A proline in a surface loop, flanked by histidine and phenylalanine, marks one side of the site considered here, which continues across neighboring loops and short strands. The target is a LytR/AlgR family response regulator transcription factor from an unclassified Aquirufa, possibly a single domain of it, and the binder is a 125-residue nanobody. All structures and effects on binding are computed rather than measured.

Target sequence: MKTTLKLPELQSCLISDVIYIEGKSNYSIIYTKTAEPITMAKTLKKFESQLRLHPFLRIHKSYLINQAHLTSQSLSPENSLQLSNGTILPVSRRKREQIKKSL

Starting nanobody: QVQLQESGGGLVQAGGSLRLSCAASGRTSSILIMGWFRQAPGKEREFVATIYWLGGFAYYTDSVKGRFTISRDNAKNTVYLQMNSLKPDDTAVYYCAAGRKGSLYVTLPEEYDYWGQGTQVTVSS

The predicted pose of the binder on its target:
Amino acid sequence: MKTTLKLPELQSCLISDVIYIEGKSNYSIIYTKTAEPITMAKTLKKFESQLRLHPFLRIHKSYLINQAHLTSQSLSPENSLQLSNGTILPVSRRKREQIKKSL
Amino acid sequence: QVQLQESGGGLVQAGGSLRLSCAASGRTSSILIMGWFRQAPGKEREFVATIYWLGGFAYYTDSVKGRFTISRDNAKNTVYLQMNSLKPDDTAVYYCAAGRKGSLYVTLPEEYDYWGQGTQVTVSS
Repeated sequence: MKTTLKLPELQSCLISDVIYIEGKSNYSIIYTKTAEPITMAKTLKKFESQLRLHPFLRIHKSYLINQAHLTSQSLSPENSLQLSNGTILPVSRRKREQIKKSL
Repeated sequence: QVQLQESGGGLVQAGGSLRLSCAASGRTSSILIMGWFRQAPGKEREFVATIYWLGGFAYYTDSVKGRFTISRDNAKNTVYLQMNSLKPDDTAVYYCAAGRKGSLYVTLPEEYDYWGQGTQVTVSS
């Protein structure tokens, strides 16, 4: 199982250090526990595919989170999740319903 | 707090199947990981499988991959362990466990805050 995510300029980070990934139109920002955020020319959809063997979960059109870093949830009624760095992210209404049904 | 109740254990012949259930009650919205450990006589408790609660992502110990499947029913706050192609070496007390936080180390018992009483699985040859 791969343990690192390749970054630009022959760099890499541990996948376990990734807290979440924020998607923009045609690029994404990787938030880690140990370094400054990293911008990559890659979509969240491509990250979802690349990280399919790791406990990442798409919770919003703009957010892909690492469940290993999830510290609490408030899915009813607030629709939000808290991560290990204190960040609170929204769960979209459509994604909340998909998460409930898929289980 | 959270209470866990296992069921579905029993005696089965080698090659057979069993399905374990673990129903969670109490403050179940606090659960973020849930899984199974087992302890055979004279051995230490070992990791079997765990599932990340929200997305259903599962990890398995190598000796059960392909034979065991962990799953979750969100509406019933219940996790299942489908055990197929059972072997005498699978004989153990199976314990359900649940944790209040996500973890990088889901194979470690100390990452789990709540434990069931255990259910016996005996596989005869």

Numbering is sequential along each chain and follows no antibody scheme. Initially, the binder's CDR1 lies along target residues L70 to Q73, CDR2 covers the loop around P55 and reaches L70, and CDR3 meets S16, A68 and L70. Each round mutates the parent, meaning the best design so far.

## Round 1: L32S and L104Y

Against the parent, L32S with L104Y likely loses heavily on binding. In CDR1, L32 lies along target L70 to Q73, whereas serine hydrogen-bonds to the backbone of A68 and L70. In CDR3, L104 touches target S16 and A68, and tyrosine additionally reaches I15, P55 and H54. The pose shifts and CDR2 loses contact with target L81 and L53, suggesting that the new contacts disturb the overall fit. Neither mutation is kept.

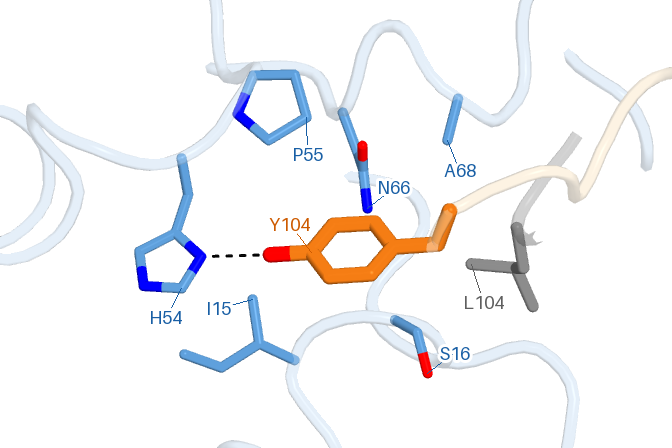
L104Y near target I15, S16, H54, P55 and A68, with the old side chain gray, the new one orange and target residues blue. Here and below, any dashes link polar atoms that lie close in one sampled model; some don't hold up in repeat predictions, and the text doesn't count them.

## Round 2: Y52S

The modeled complex suggests that Y52S greatly loosens binding relative to the parent. The CDR2 tyrosine rests against target P55 and Q67, while the serine variant cannot be placed reliably. Aromatic rings stack well on proline, and serine is probably too small to replace that surface. Y52 stays.

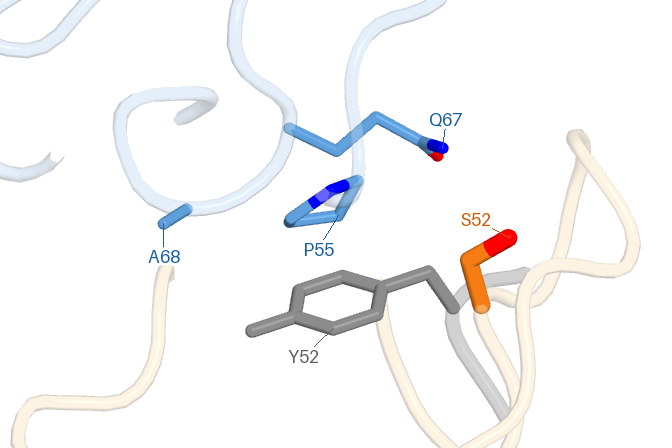
Y52S overlaid on the parent's pose, beside target P55, Q67 and A68.

## Round 3: G55F and S103F

The complex bearing G55F and S103F is likely far looser than the parent's. G55 in CDR2 only grazes target L57 and Q67, and S103 in CDR3 brushes A68. With both replaced, no dependable pose emerges. Either ring may lack room, and the pair is discarded.

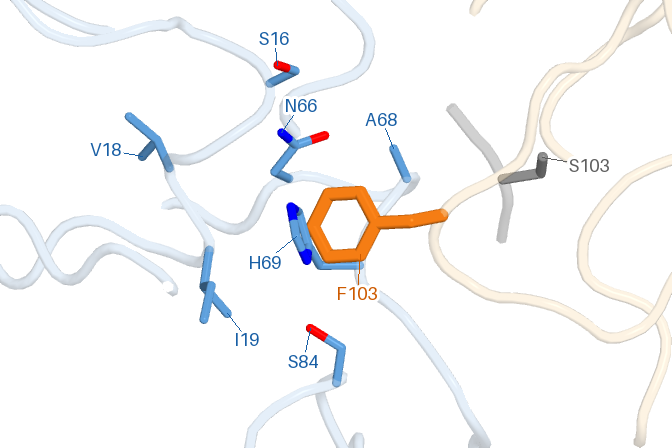
S103F superposed on the parent's pose, near target S16, N66, A68 and H69.

## Round 4: Y52M and Y59R

Y52M with Y59R likely binds much more weakly than the parent. Methionine removes the ring facing target P55 and Q67, and arginine adds a charge where Y59 skims P55. The variant's placement is uncertain. Loss of aromatic packing is a plausible cause, although the mutations cannot be separated. Both tyrosines remain.

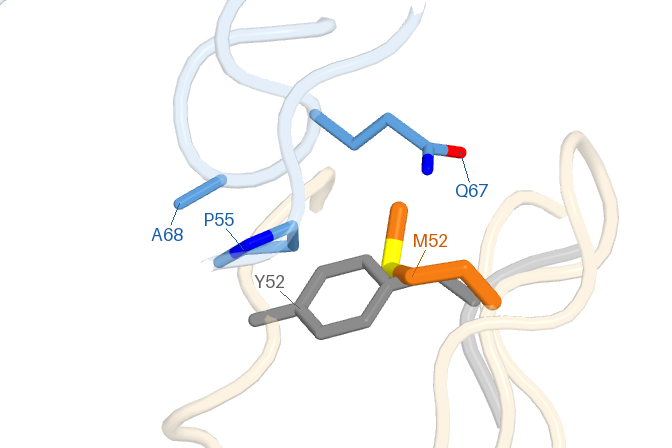
Y52M laid onto the parent's pose, with target P55, Q67 and A68.

## Round 5: Y52F and S103F

Modeling suggests that Y52F with S103F sharply loosens binding. The ring facing target P55 and Q67 loses only its hydroxyl, while the residue beside A68 grows considerably. No convincing pose is found, and the parent stands. S103F is shared with round 3, which casts suspicion on bulk there without isolating it.

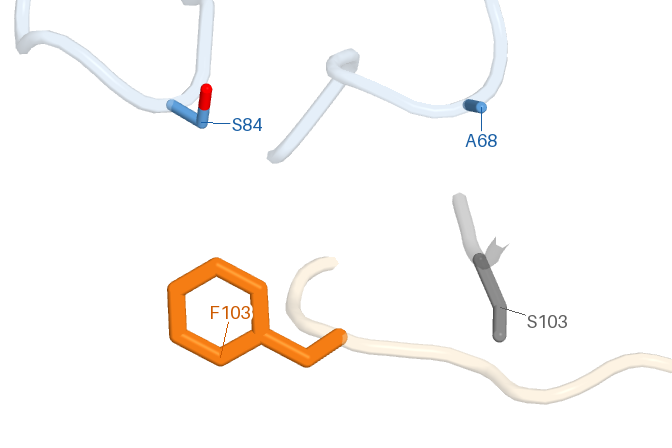
S103F overlaid on the parent's pose, next to target A68 and S84.

## Round 6: Y59I and G102A

The complex with Y59I and G102A is likely looser than the parent's. Isoleucine gives up the light touch of Y59 on target P55. In CDR3, alanine preserves the main-chain hydrogen bond between G102 and target L70 and adds packing against A68 and L70. These modest changes do not clearly explain the loss, and neither mutation is retained.

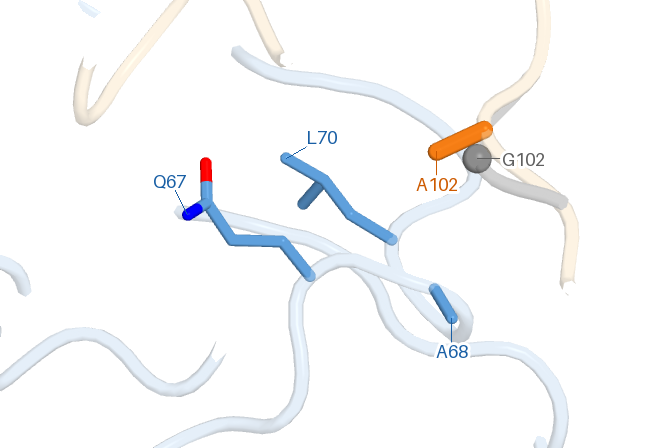
G102A beside target Q67, A68 and L70.

## Round 7: S29L and G56F

Against the parent, S29L with G56F likely wins on binding. Position 29 in CDR1 keeps its backbone hydrogen bond to target Q73, and position 56 in CDR2 has no persistent contact before or after. The contacts therefore leave the gain unexplained, though a change in loop shape or flexibility is possible. Both mutations enter the parent.

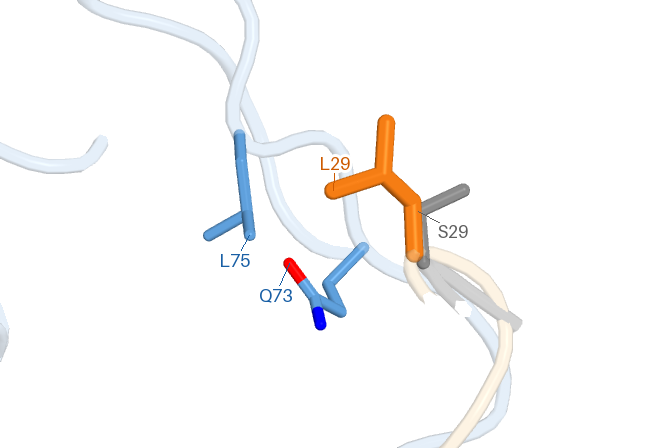
S29L near target Q73 and L75.

## Round 8: G55N

The model suggests that G55N loosens binding substantially. In the new parent, G55 hydrogen-bonds to target Q67 through its backbone. Asparagine instead uses its side chain to bond with Q67 and the backbone of target F56, and touches L57. Binder F56 gains contact with target S102, but binder Y52 loses its contact with A68. Glycine may permit a close approach that side chains disrupt, and it is retained.

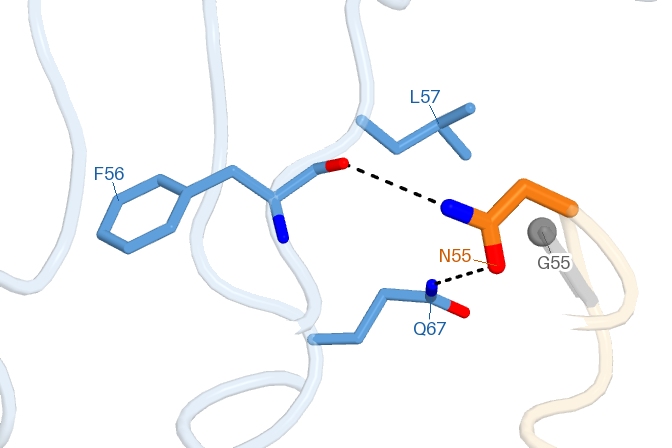
G55N with target F56, L57 and Q67.

## Round 9: F57Y

The complex carrying F57Y is likely looser than the parent's. Both CDR2 rings cover target L53, H54 and P55, and tyrosine adds a hydrogen bond to the L53 backbone. Binder R72 also gains contact with target L103. The contacts show no obvious defect, but the new bond may not repay the cost of stripping water from the hydroxyl. F57 stays.

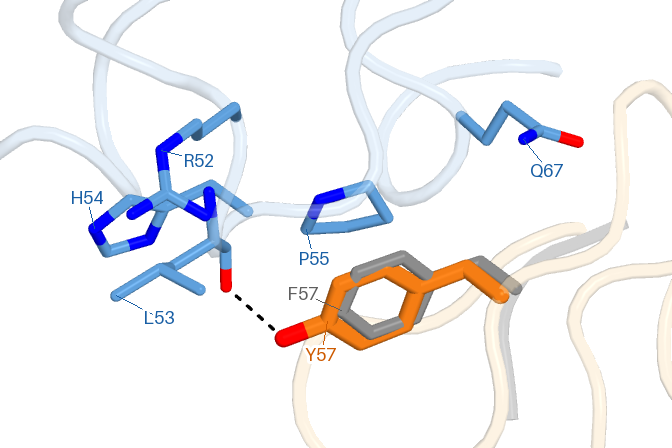
F57Y against target L53, H54 and P55.

## Round 10: L54I and G55Y

L54I with G55Y likely loses to the parent by a wide margin. In CDR2, L54 nestles against target L70 and I99, next to the G55 backbone bond with Q67. The variant has no trustworthy pose and is dropped. A ring replacing glycine could again be responsible, as could the branching of isoleucine close to the backbone.

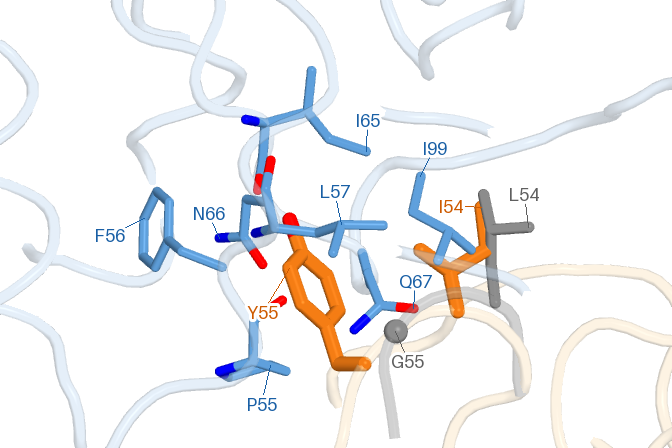
L54I and G55Y superposed on the parent's pose, near target P55, L57, Q67 and I99.

## Round 11: L104N

The modeled complex suggests that L104N tightens binding. Leucine touches target S16 and A68, whereas asparagine gives up A68, stays against S16 and hydrogen-bonds to its backbone. An exposed backbone group at this edge of the site plausibly suits a compact amide better than a hydrocarbon. N104 is carried forward.

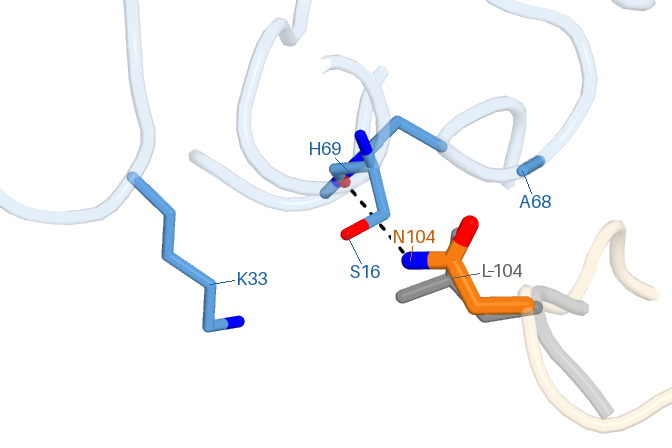
L104N near target S16, A68 and H69.

## Round 12: F57E and R100T

The complex bearing F57E and R100T is likely much looser than the parent's. Glutamate keeps contact with target P55 and hydrogen-bonds to Q67, but abandons L53 and H54, and binder Y52 loses A68. In CDR3, arginine and threonine alike only graze target T71. The lost ring is the more visible explanation, though it is not tested alone. Both mutations are dropped.

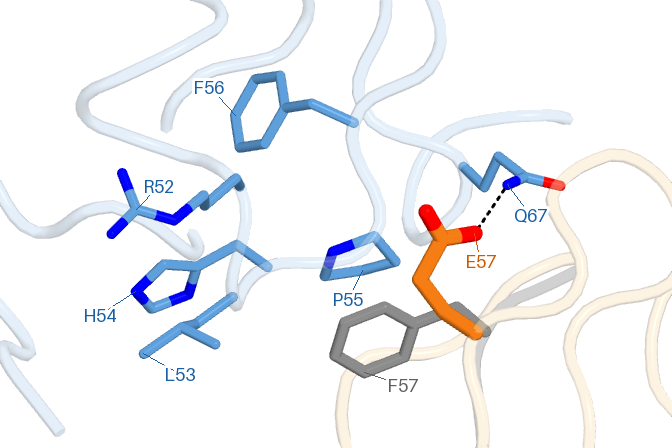
F57E with target L53, H54, P55 and Q67.

## Round 13: G55D

Against the parent, G55D likely loses badly on binding. Aspartate touches target L57 and replaces the backbone bond to Q67 with a side-chain bond. Binder L32 and L54 pick up contacts, but Y52 again loses target A68. Since neutral asparagine fares similarly, having a side chain here seems to matter more than its charge. G55 remains.

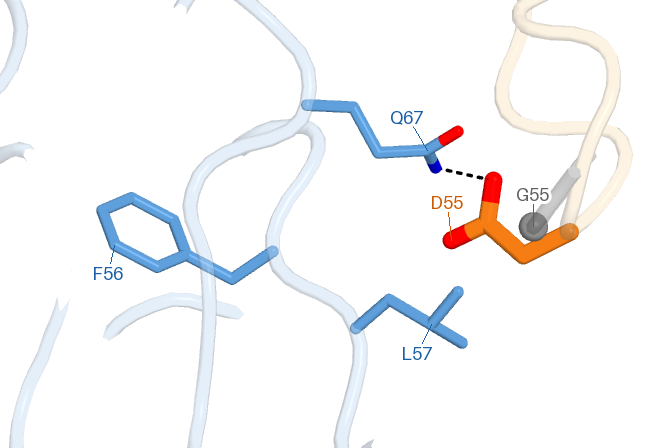
G55D beside target F56, L57 and Q67.

## Round 14: L54F

Modeling suggests that L54F greatly loosens binding. In the current parent, L54 lies against target L70 and Q73 and bonds to Q67 through its backbone. Phenylalanine keeps that bond and the L70 contact, leaves Q73, and spreads onto L57, Q67 and I99. Neighboring binder G55 loses its own bond to Q67, so the larger ring may displace the loop. Leucine is kept.

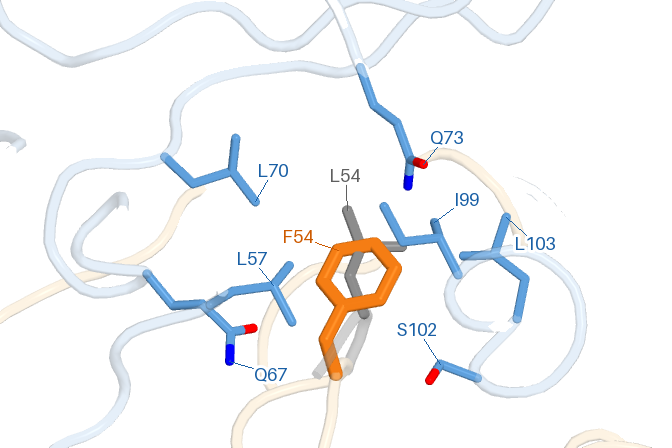
L54F among target L57, Q67, L70, Q73 and I99.

## Round 15: L29D and L54P

The complex with L29D and L54P is likely far looser than the parent's, and its geometry cannot be predicted reliably. Aspartate adds charge where L29 bonds through its backbone to target Q73. Proline shortens the side chain facing L70 and Q73 and removes the backbone NH, potentially disrupting the bond to Q67. Either could contribute, and neither is kept.

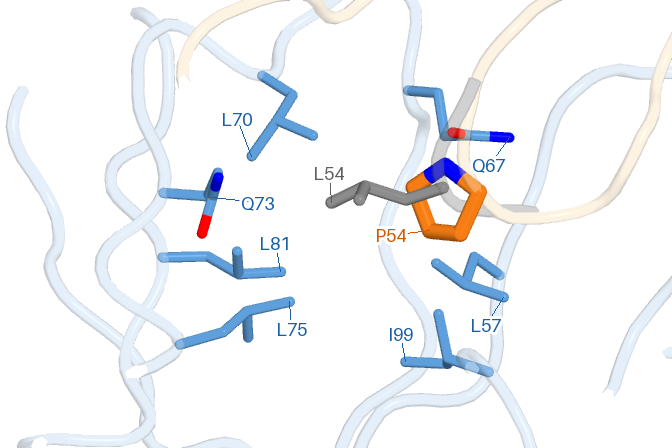
L54P laid onto the parent's pose, near target Q67, L70, Q73 and L81.

## Round 16: Y52F

Against the parent, Y52F likely loses on binding. Phenylalanine still rests on target P55 and Q67 but no longer reaches A68, suggesting that the hydroxyl completes the fit. Y52 stays. The milder loss than in round 5 hints that S103F contributes there, although the parents differ.

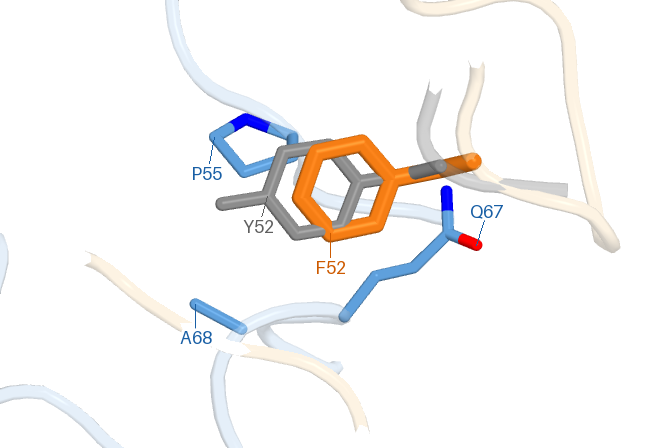
Y52F with target P55, Q67 and A68.

## What the predictions favor

The best design comes from round 11 and carries S29L, G56F and L104N. It has a confidently modeled interface and is predicted to bind more tightly than the starting nanobody.

Final nanobody: QVQLQESGGGLVQAGGSLRLSCAASGRTLSILIMGWFRQAPGKEREFVATIYWLGFFAYYTDSVKGRFTISRDNAKNTVYLQMNSLKPDDTAVYYCAAGRKGSNYVTLPEEYDYWGQGTQVTVSS

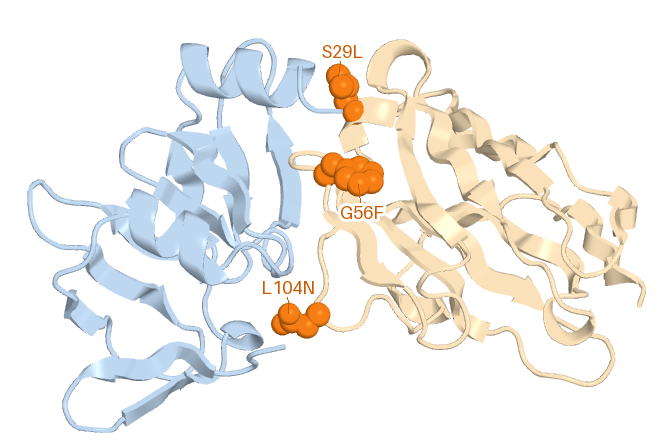
The whole final complex, with the target pale blue, the binder pale orange and side chains that differ from the start as orange spheres.

The predictions favor aromatic cover around target P55, with tyrosine at binder position 52 and phenylalanine at 57. Leucines at 32 and 54 pack around target L70, and a small amide at 104 suits the S16 backbone. L29 and F56 are favored as a pair, for reasons that remain unclear.

Much of the remaining modeled interface depends on the binder's backbone: L29 bonds to target Q73, L54 and G55 to Q67, G102 to L70, and S103 to A68. Framework R72 adds hydrogen bonds to target S102.

The predictions argue against replacing glycine at 55, enlarging leucine at 54, removing the hydroxyl at 52 or adding one at 57. Bulk at 103 and charge at 57 are also suspect, though each is tested only alongside another mutation. Extra contacts appear to be a poor trade when they disturb the seating of CDR2 against target Q67 and A68.